Substitutions in a minibinder against a helix-turn-helix protein

The target is a helix-turn-helix domain-containing protein.

Target sequence: MSAVTPREREIIGWMAAGKTAAEIGAILAISPITVTTHIANAKAKLGVFKETALVAEALRNGIIR

Starting minibinder: HNDPGDRRYLLALIARLKRQIAPVSREVDRLDRLAWYWYQRRKKVPPGSREDRAIIRILKAIDKEMHRPGRRFIRLAGQSKAAHERLAEVERQM

Here is the predicted structure of the unmutated complex.
Amino acid sequence: MSAVTPREREIIGWMAAGKTAAEIGAILAISPITVTTHIANAKAKLGVFKETALVAEALRNGIIR
Amino acid sequence: HNDPGDRRYLLALIARLKRQIAPVSREVDRLDRLAWYWYQRRKKVPPGSREDRAIIRILKAIDKEMHRPGRRFIRLAGQSKAAHERLAEVERQM
């Protein structure tokens, strides 16, 4: 598994701000399925299974602020 | 007491899912890198310009192309999560 991509980082940032996949899709002008796909791929890369764990792990690793 | 075959079965399932997930993850990453390139280019052109509208069409096409591999990835990741949870349960009962 490779490092979190810039798009994945951007999406995790919106998750940390409390946005849903649908809201993130509207912000980024992509479908919610694409947002959900990126979230799933980021979870696999960071070795977590939950969205809250994804945000926490990203904060711990300095991936997001 | 648990059947050792249940643990062996779940380990084999997890290994198989990892093999299936890898190529789908690569296709998702490929489409994402392509979209990221055009997304960054869009920031450097005037909003509403001919160039901006052309880039929007390209991004929409990439987004549409993401749907099939994206759904496949989400399904496989869900199966992997479920298999890991079942394995953890089996191991707690050992």

All structures and binding effects described here are computed, and only experiments could confirm them.

What does D32F do in the binder's first helix? It scores below the starting design, which remains the running best. A small, negatively charged side chain becomes a large aromatic one, but neither version is placed reliably on the target, so no contact can explain the drop.

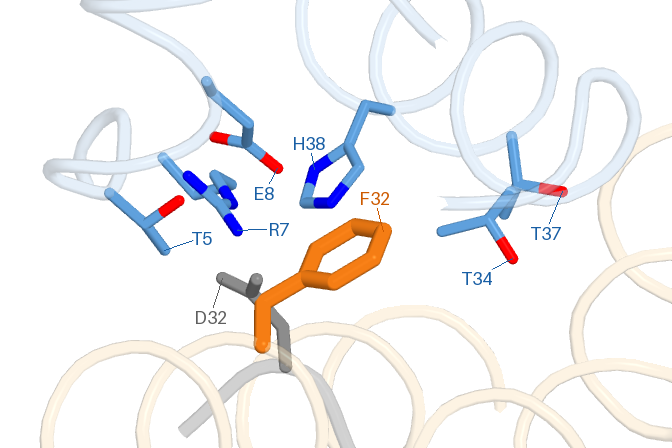
D32F with target T5, R7, E8, T34, T37 and H38; close-ups show the old side chain in gray, the new one in orange and target residues in blue. Dashes in these pictures mark polar contacts in a single prediction; a bond that most other predictions lack is treated as absent in the text.

How does D63T fare in the binder's second helix? Predicted affinity falls. Threonine removes the charge and branches close to the backbone, which helices tend to dislike. With the binding geometry uncertain before and after, that is only a possible cause.

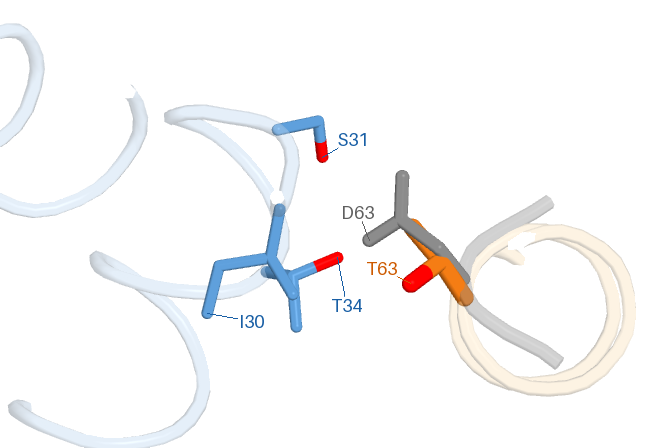
D63T with target I30, S31 and T34.

What about D29G, in the first helix? The calculation disfavors it relative to the start. Glycine gives up the acidic side chain and makes the backbone more flexible, which may loosen the helix. There is still no dependable picture of the interface.

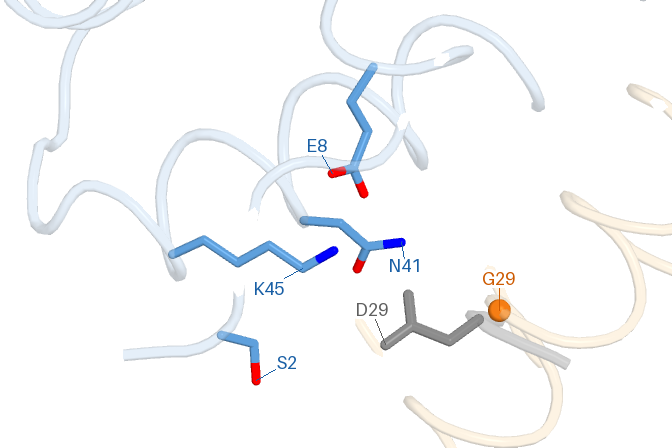
D29G with target S2, E8, N41 and K45.

What happens when V28F+D63Q+K81R changes both helices at once? The mutant scores below the starting design. It adds an aromatic ring to the first helix, and in the second it replaces an acid with an amide and exchanges one positive side chain for another. Its docking is uncertain, and no single substitution can be blamed.

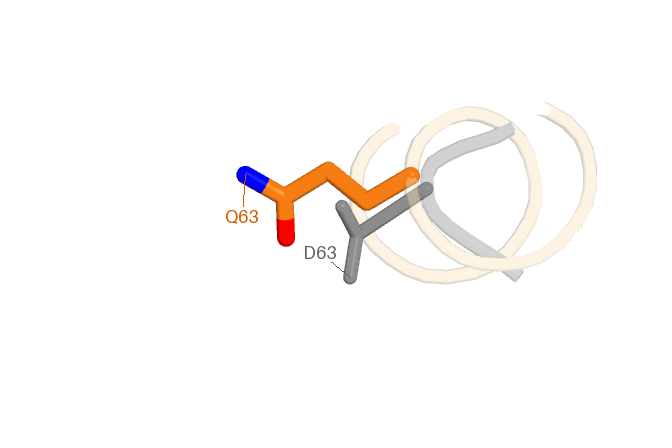
D63Q, with the old binder laid onto the new pose and no target residue near enough to draw.

Does D63G alter the prediction? Yes, predicted affinity is lower than for the start. Losing the carboxylate or destabilizing the second helix could each matter, but the modelled complexes are too doubtful to tell these apart.

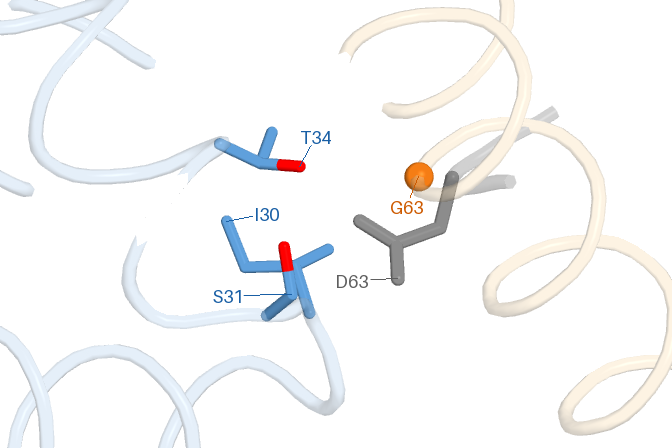
D63G with target I30, S31 and T34.

How does V28D compare with the running best? It is predicted to be harmful. A small hydrophobic side chain in the first helix becomes a charged one, which is generally costly to bury. Whether it is buried here is unknown, since neither design settles convincingly on the target.

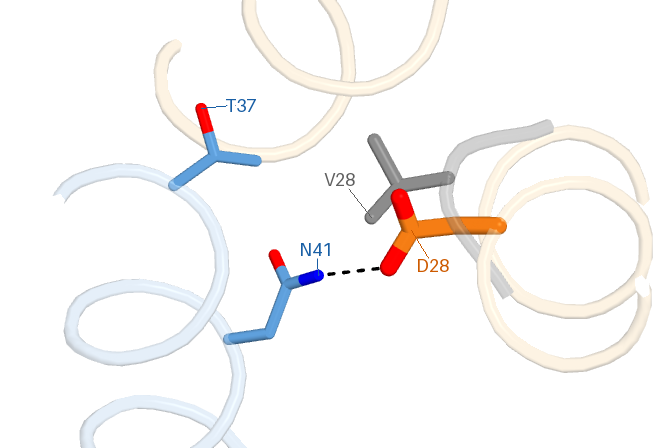
V28D with target T37 and N41.

What comes of D63L? It scores below the start. Leucine suits a helix well, so poor helix formation alone is unlikely to explain the losses at this position. All of them remove the aspartate, suggesting that it contributes something, although no trustworthy contacts show what.

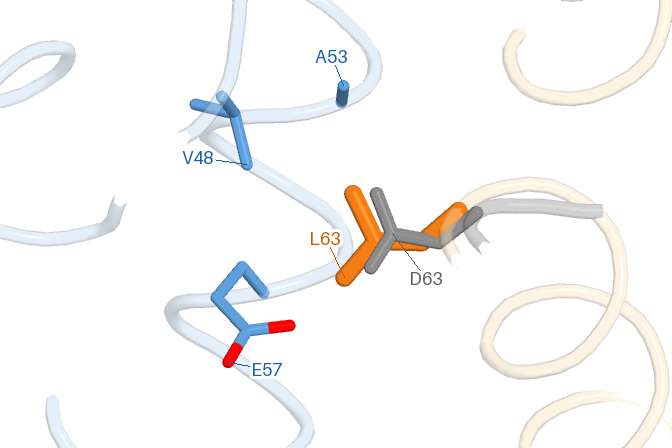
D63L, with the old binder laid onto the new pose, beside target V48, A53 and E57.

And M66Q, about a turn farther along the second helix? The calculation disfavors it. Glutamine has roughly the reach of methionine but ends in a polar amide. Lost hydrophobic character is a plausible cause, though the binder's placement remains unresolved.

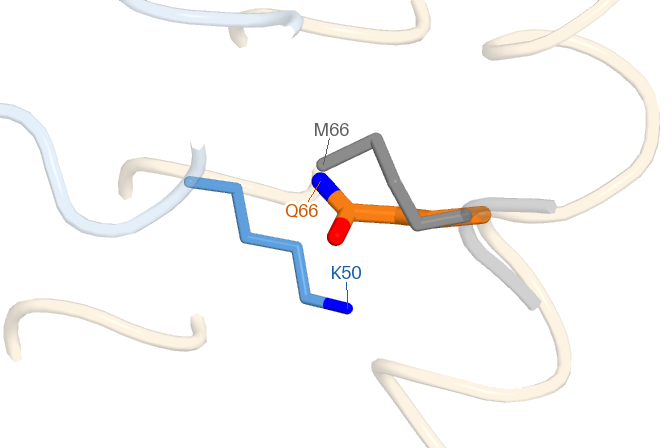
M66Q, with the old binder laid onto the new pose, beside target K50.

What is the effect of F73W? Predicted affinity falls below that of the start. This second-helix position stays aromatic but gains a larger ring system and a hydrogen-bond donor. Without a credible complex for either design, the result has no structural explanation.

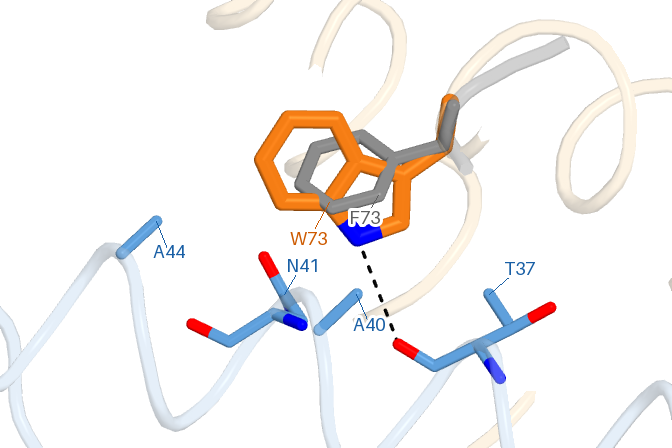
F73W with target T37, A40, N41 and A44.

Where does D63S stand? It scores below the starting design, which is still the running best. Serine is small and can form hydrogen bonds, yet its neutral hydroxyl apparently cannot stand in for the carboxylate. The binding arrangement is again too uncertain to say more.

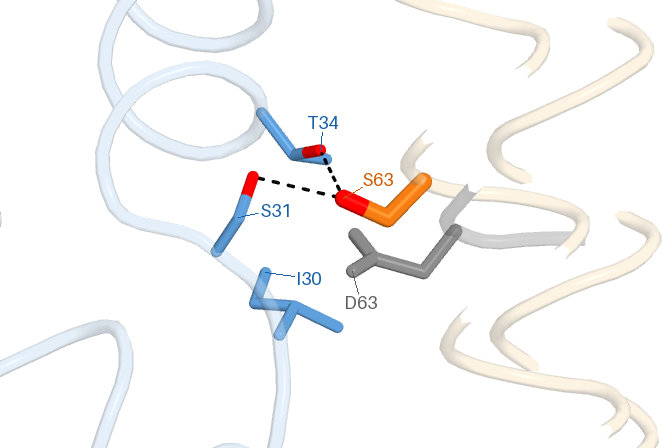
D63S with target I30, S31 and T34.

What does P23A do in the first helix? Predicted affinity rises sharply, and this mutant becomes the running best. The binder now takes a well-defined position on the target, although A23 itself makes no consistent contact with it. Proline lacks the backbone NH needed for a helical hydrogen bond and can kink a helix, whereas alanine strongly favors one. The likely benefit is therefore indirect: a more regular helix may present other side chains to the target.

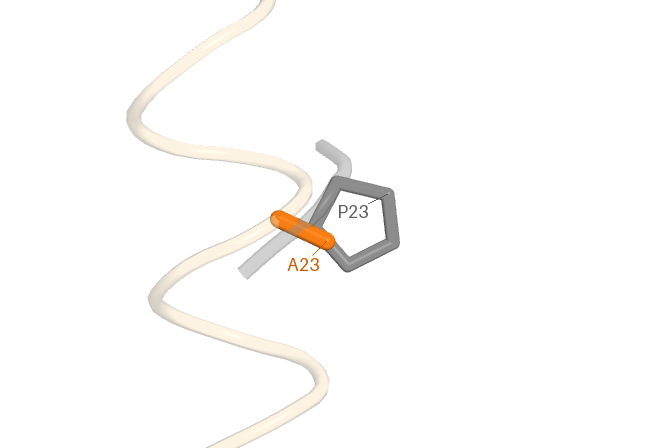
P23A, with no target residue near enough to draw.

With A23 carried forward, how does Y39R fare? It scores above the running best and takes its place. The tyrosine, in the first helix, only grazes target R7. The arginine puts its positive charge close to that same positive residue, and binder W36 loses its packing against R7. Both changes would ordinarily look unfavorable, so the contacts do not explain the gain.

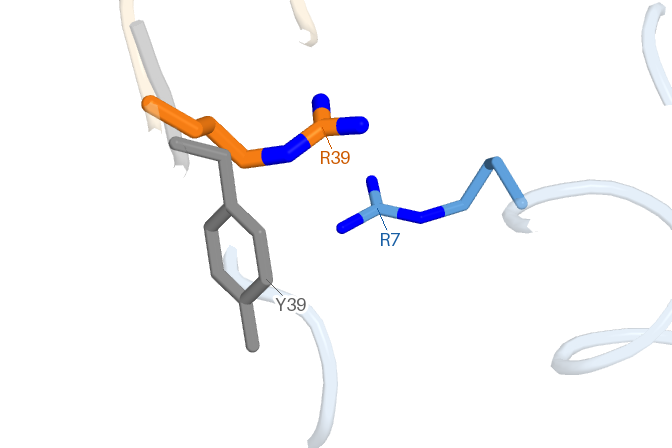
Y39R with target R7.

What follows from adding D3N+F73M+K81E? Predicted affinity is higher, and all three join P23A and Y39R in the running best. Binder position 3 lies in a loop and has no lasting target contact in either form. In the second helix, M73 rests against target A40 and N41, as the phenylalanine does before it.

The clearest change is farther along that helix. Where K81 merely brushes target F49, E81 packs against it and forms a salt bridge with target K50. Placing a negative charge beside that lysine is a plausible source of the gain, but no mutant separates it from the other two substitutions.

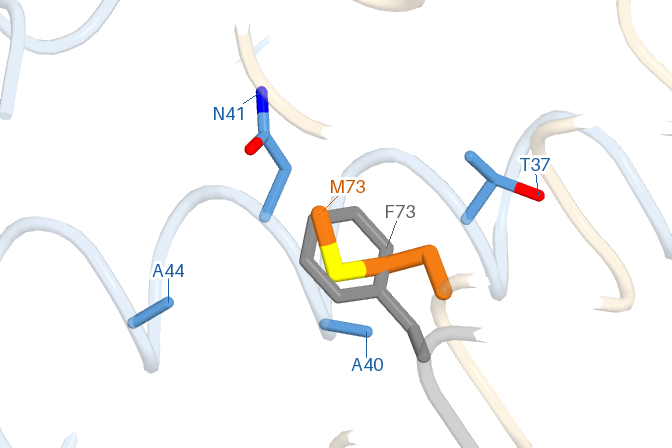
F73M with target T37, A40, N41 and A44.

How does this design respond to D63H? Predicted affinity falls steeply, and the running best keeps its aspartate. Binder D63 lies against target I30 and hydrogen bonds to S31 and T34, including the backbone of S31. Histidine holds no steady contact there. Elsewhere, binder R39 loses its packing against target R7, and binder M66 loses its packing against T34 and T37.

A compact carboxylate can accept several hydrogen bonds at once, which suits a patch of backbone and hydroxyl groups. It appears to anchor the second helix. That would also fit the earlier losses at position 63, although those designs offer no reliable geometry to check.

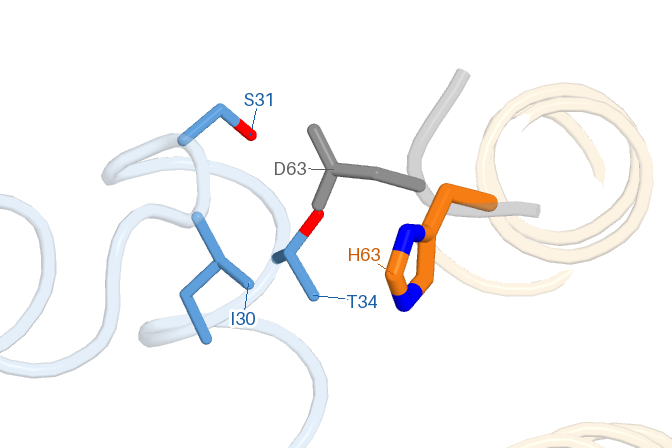
D63H with target I30, S31 and T34.

What does A22D+D29E+D32N do along the first helix? The calculation disfavors it, and the running best stands. Binder D22 loses the light touch that alanine has with target M1. E29 keeps the aspartate's hydrogen bond to target N41 and salt bridge with K45, and stays near the similarly charged E8. N32 still hydrogen bonds to target T5 and lies against H38; it sheds a like-charge pairing with E8 but no longer packs against T5.

Packing also disappears between binder V28 and target N41, and between binder M73 and target A40. A looser fit may outweigh any relief of repulsion, but the loss cannot be assigned to one substitution.

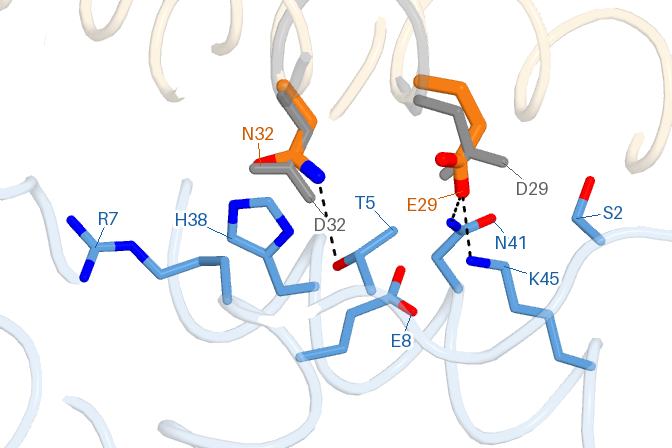
D29E and D32N with target S2, T5, R7, E8, H38, N41 and K45.

What about A22S on its own? It is predicted to be harmless, scoring about level with the running best, and is not carried forward. Serine, like alanine, only skims target M1, so the added hydroxyl seems to matter little at this edge of the interface.

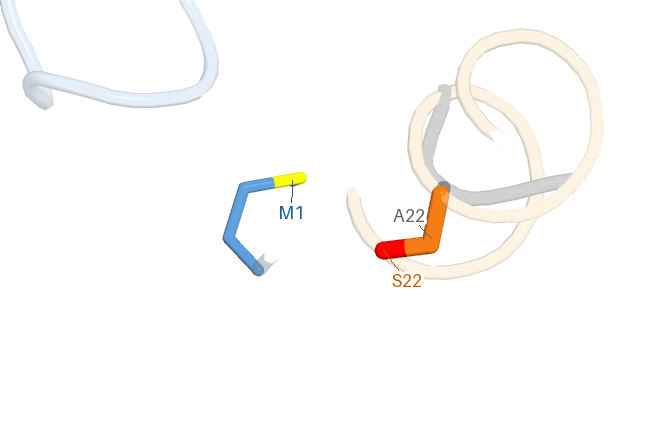
A22S with target M1.

How does I56K+M73L+S80L, all in the second helix, compare? Predicted affinity is essentially unchanged, so the running best stays. Binder position 56 has no persistent target contact as either isoleucine or lysine. L73 sits against target A40 and N41 just as methionine does, and L80 packs against target F49, which serine hardly reaches. That extra packing brings no net gain in this combination, though opposing effects could be cancelling.

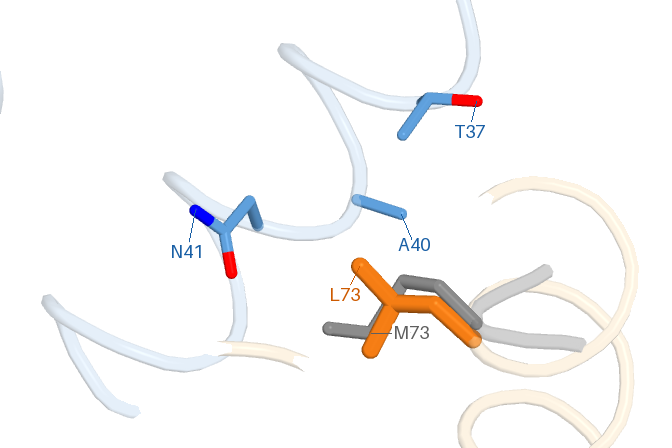
M73L with target T37, A40 and N41.

The best design overall is D3N+P23A+Y39R+F73M+K81E. It scores far above the start, and its interface is predicted with confidence.

Final sequence: HNNPGDRRYLLALIARLKRQIAAVSREVDRLDRLAWYWRQRRKKVPPGSREDRAIIRILKAIDKEMHRPGRRMIRLAGQSEAAHERLAEVERQM

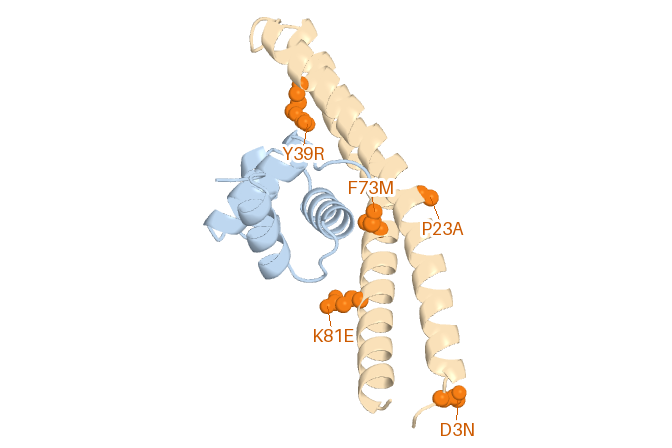
The whole final complex, with the target in pale blue, the binder in pale orange and side chains that differ from the start as orange spheres.

What, then, does this target want from a binder? The predictions favor two helices carrying short acidic side chains among hydrophobic ones. The largest gain comes from alanine in place of proline at binder position 23, probably through the shape of the first helix. On that helix, D29 pairs with target K45 and joins binder S25 in hydrogen bonding to target N41, while D32 engages target T5 and H38. Binder V28 supplies nonpolar packing against target T37 and N41, and W36 covers target P6. Arginine is favored over tyrosine at binder position 39, for reasons that remain unclear.

On the second helix, the predictions favor aspartate at 63, facing target I30, S31 and T34. Binder M66 packs against target T34 and T37, H67 meets target S31 and I33, and I74 rests on target T36. Position 73 appears to suit a hydrophobic side chain such as methionine or leucine against target A40 and N41. Binder E81 and H84 both lie against target F49, and the glutamate complements target K50, although its benefit is seen only in combination.

Above all, the predictions argue against proline at binder position 23 and against replacing D63. The combination A22D+D29E+D32N is also disfavored. So are V28D, D29G, D32F, M66Q and F73W, with the caution that these five are tested only in the starting design, whose placement on the target is uncertain.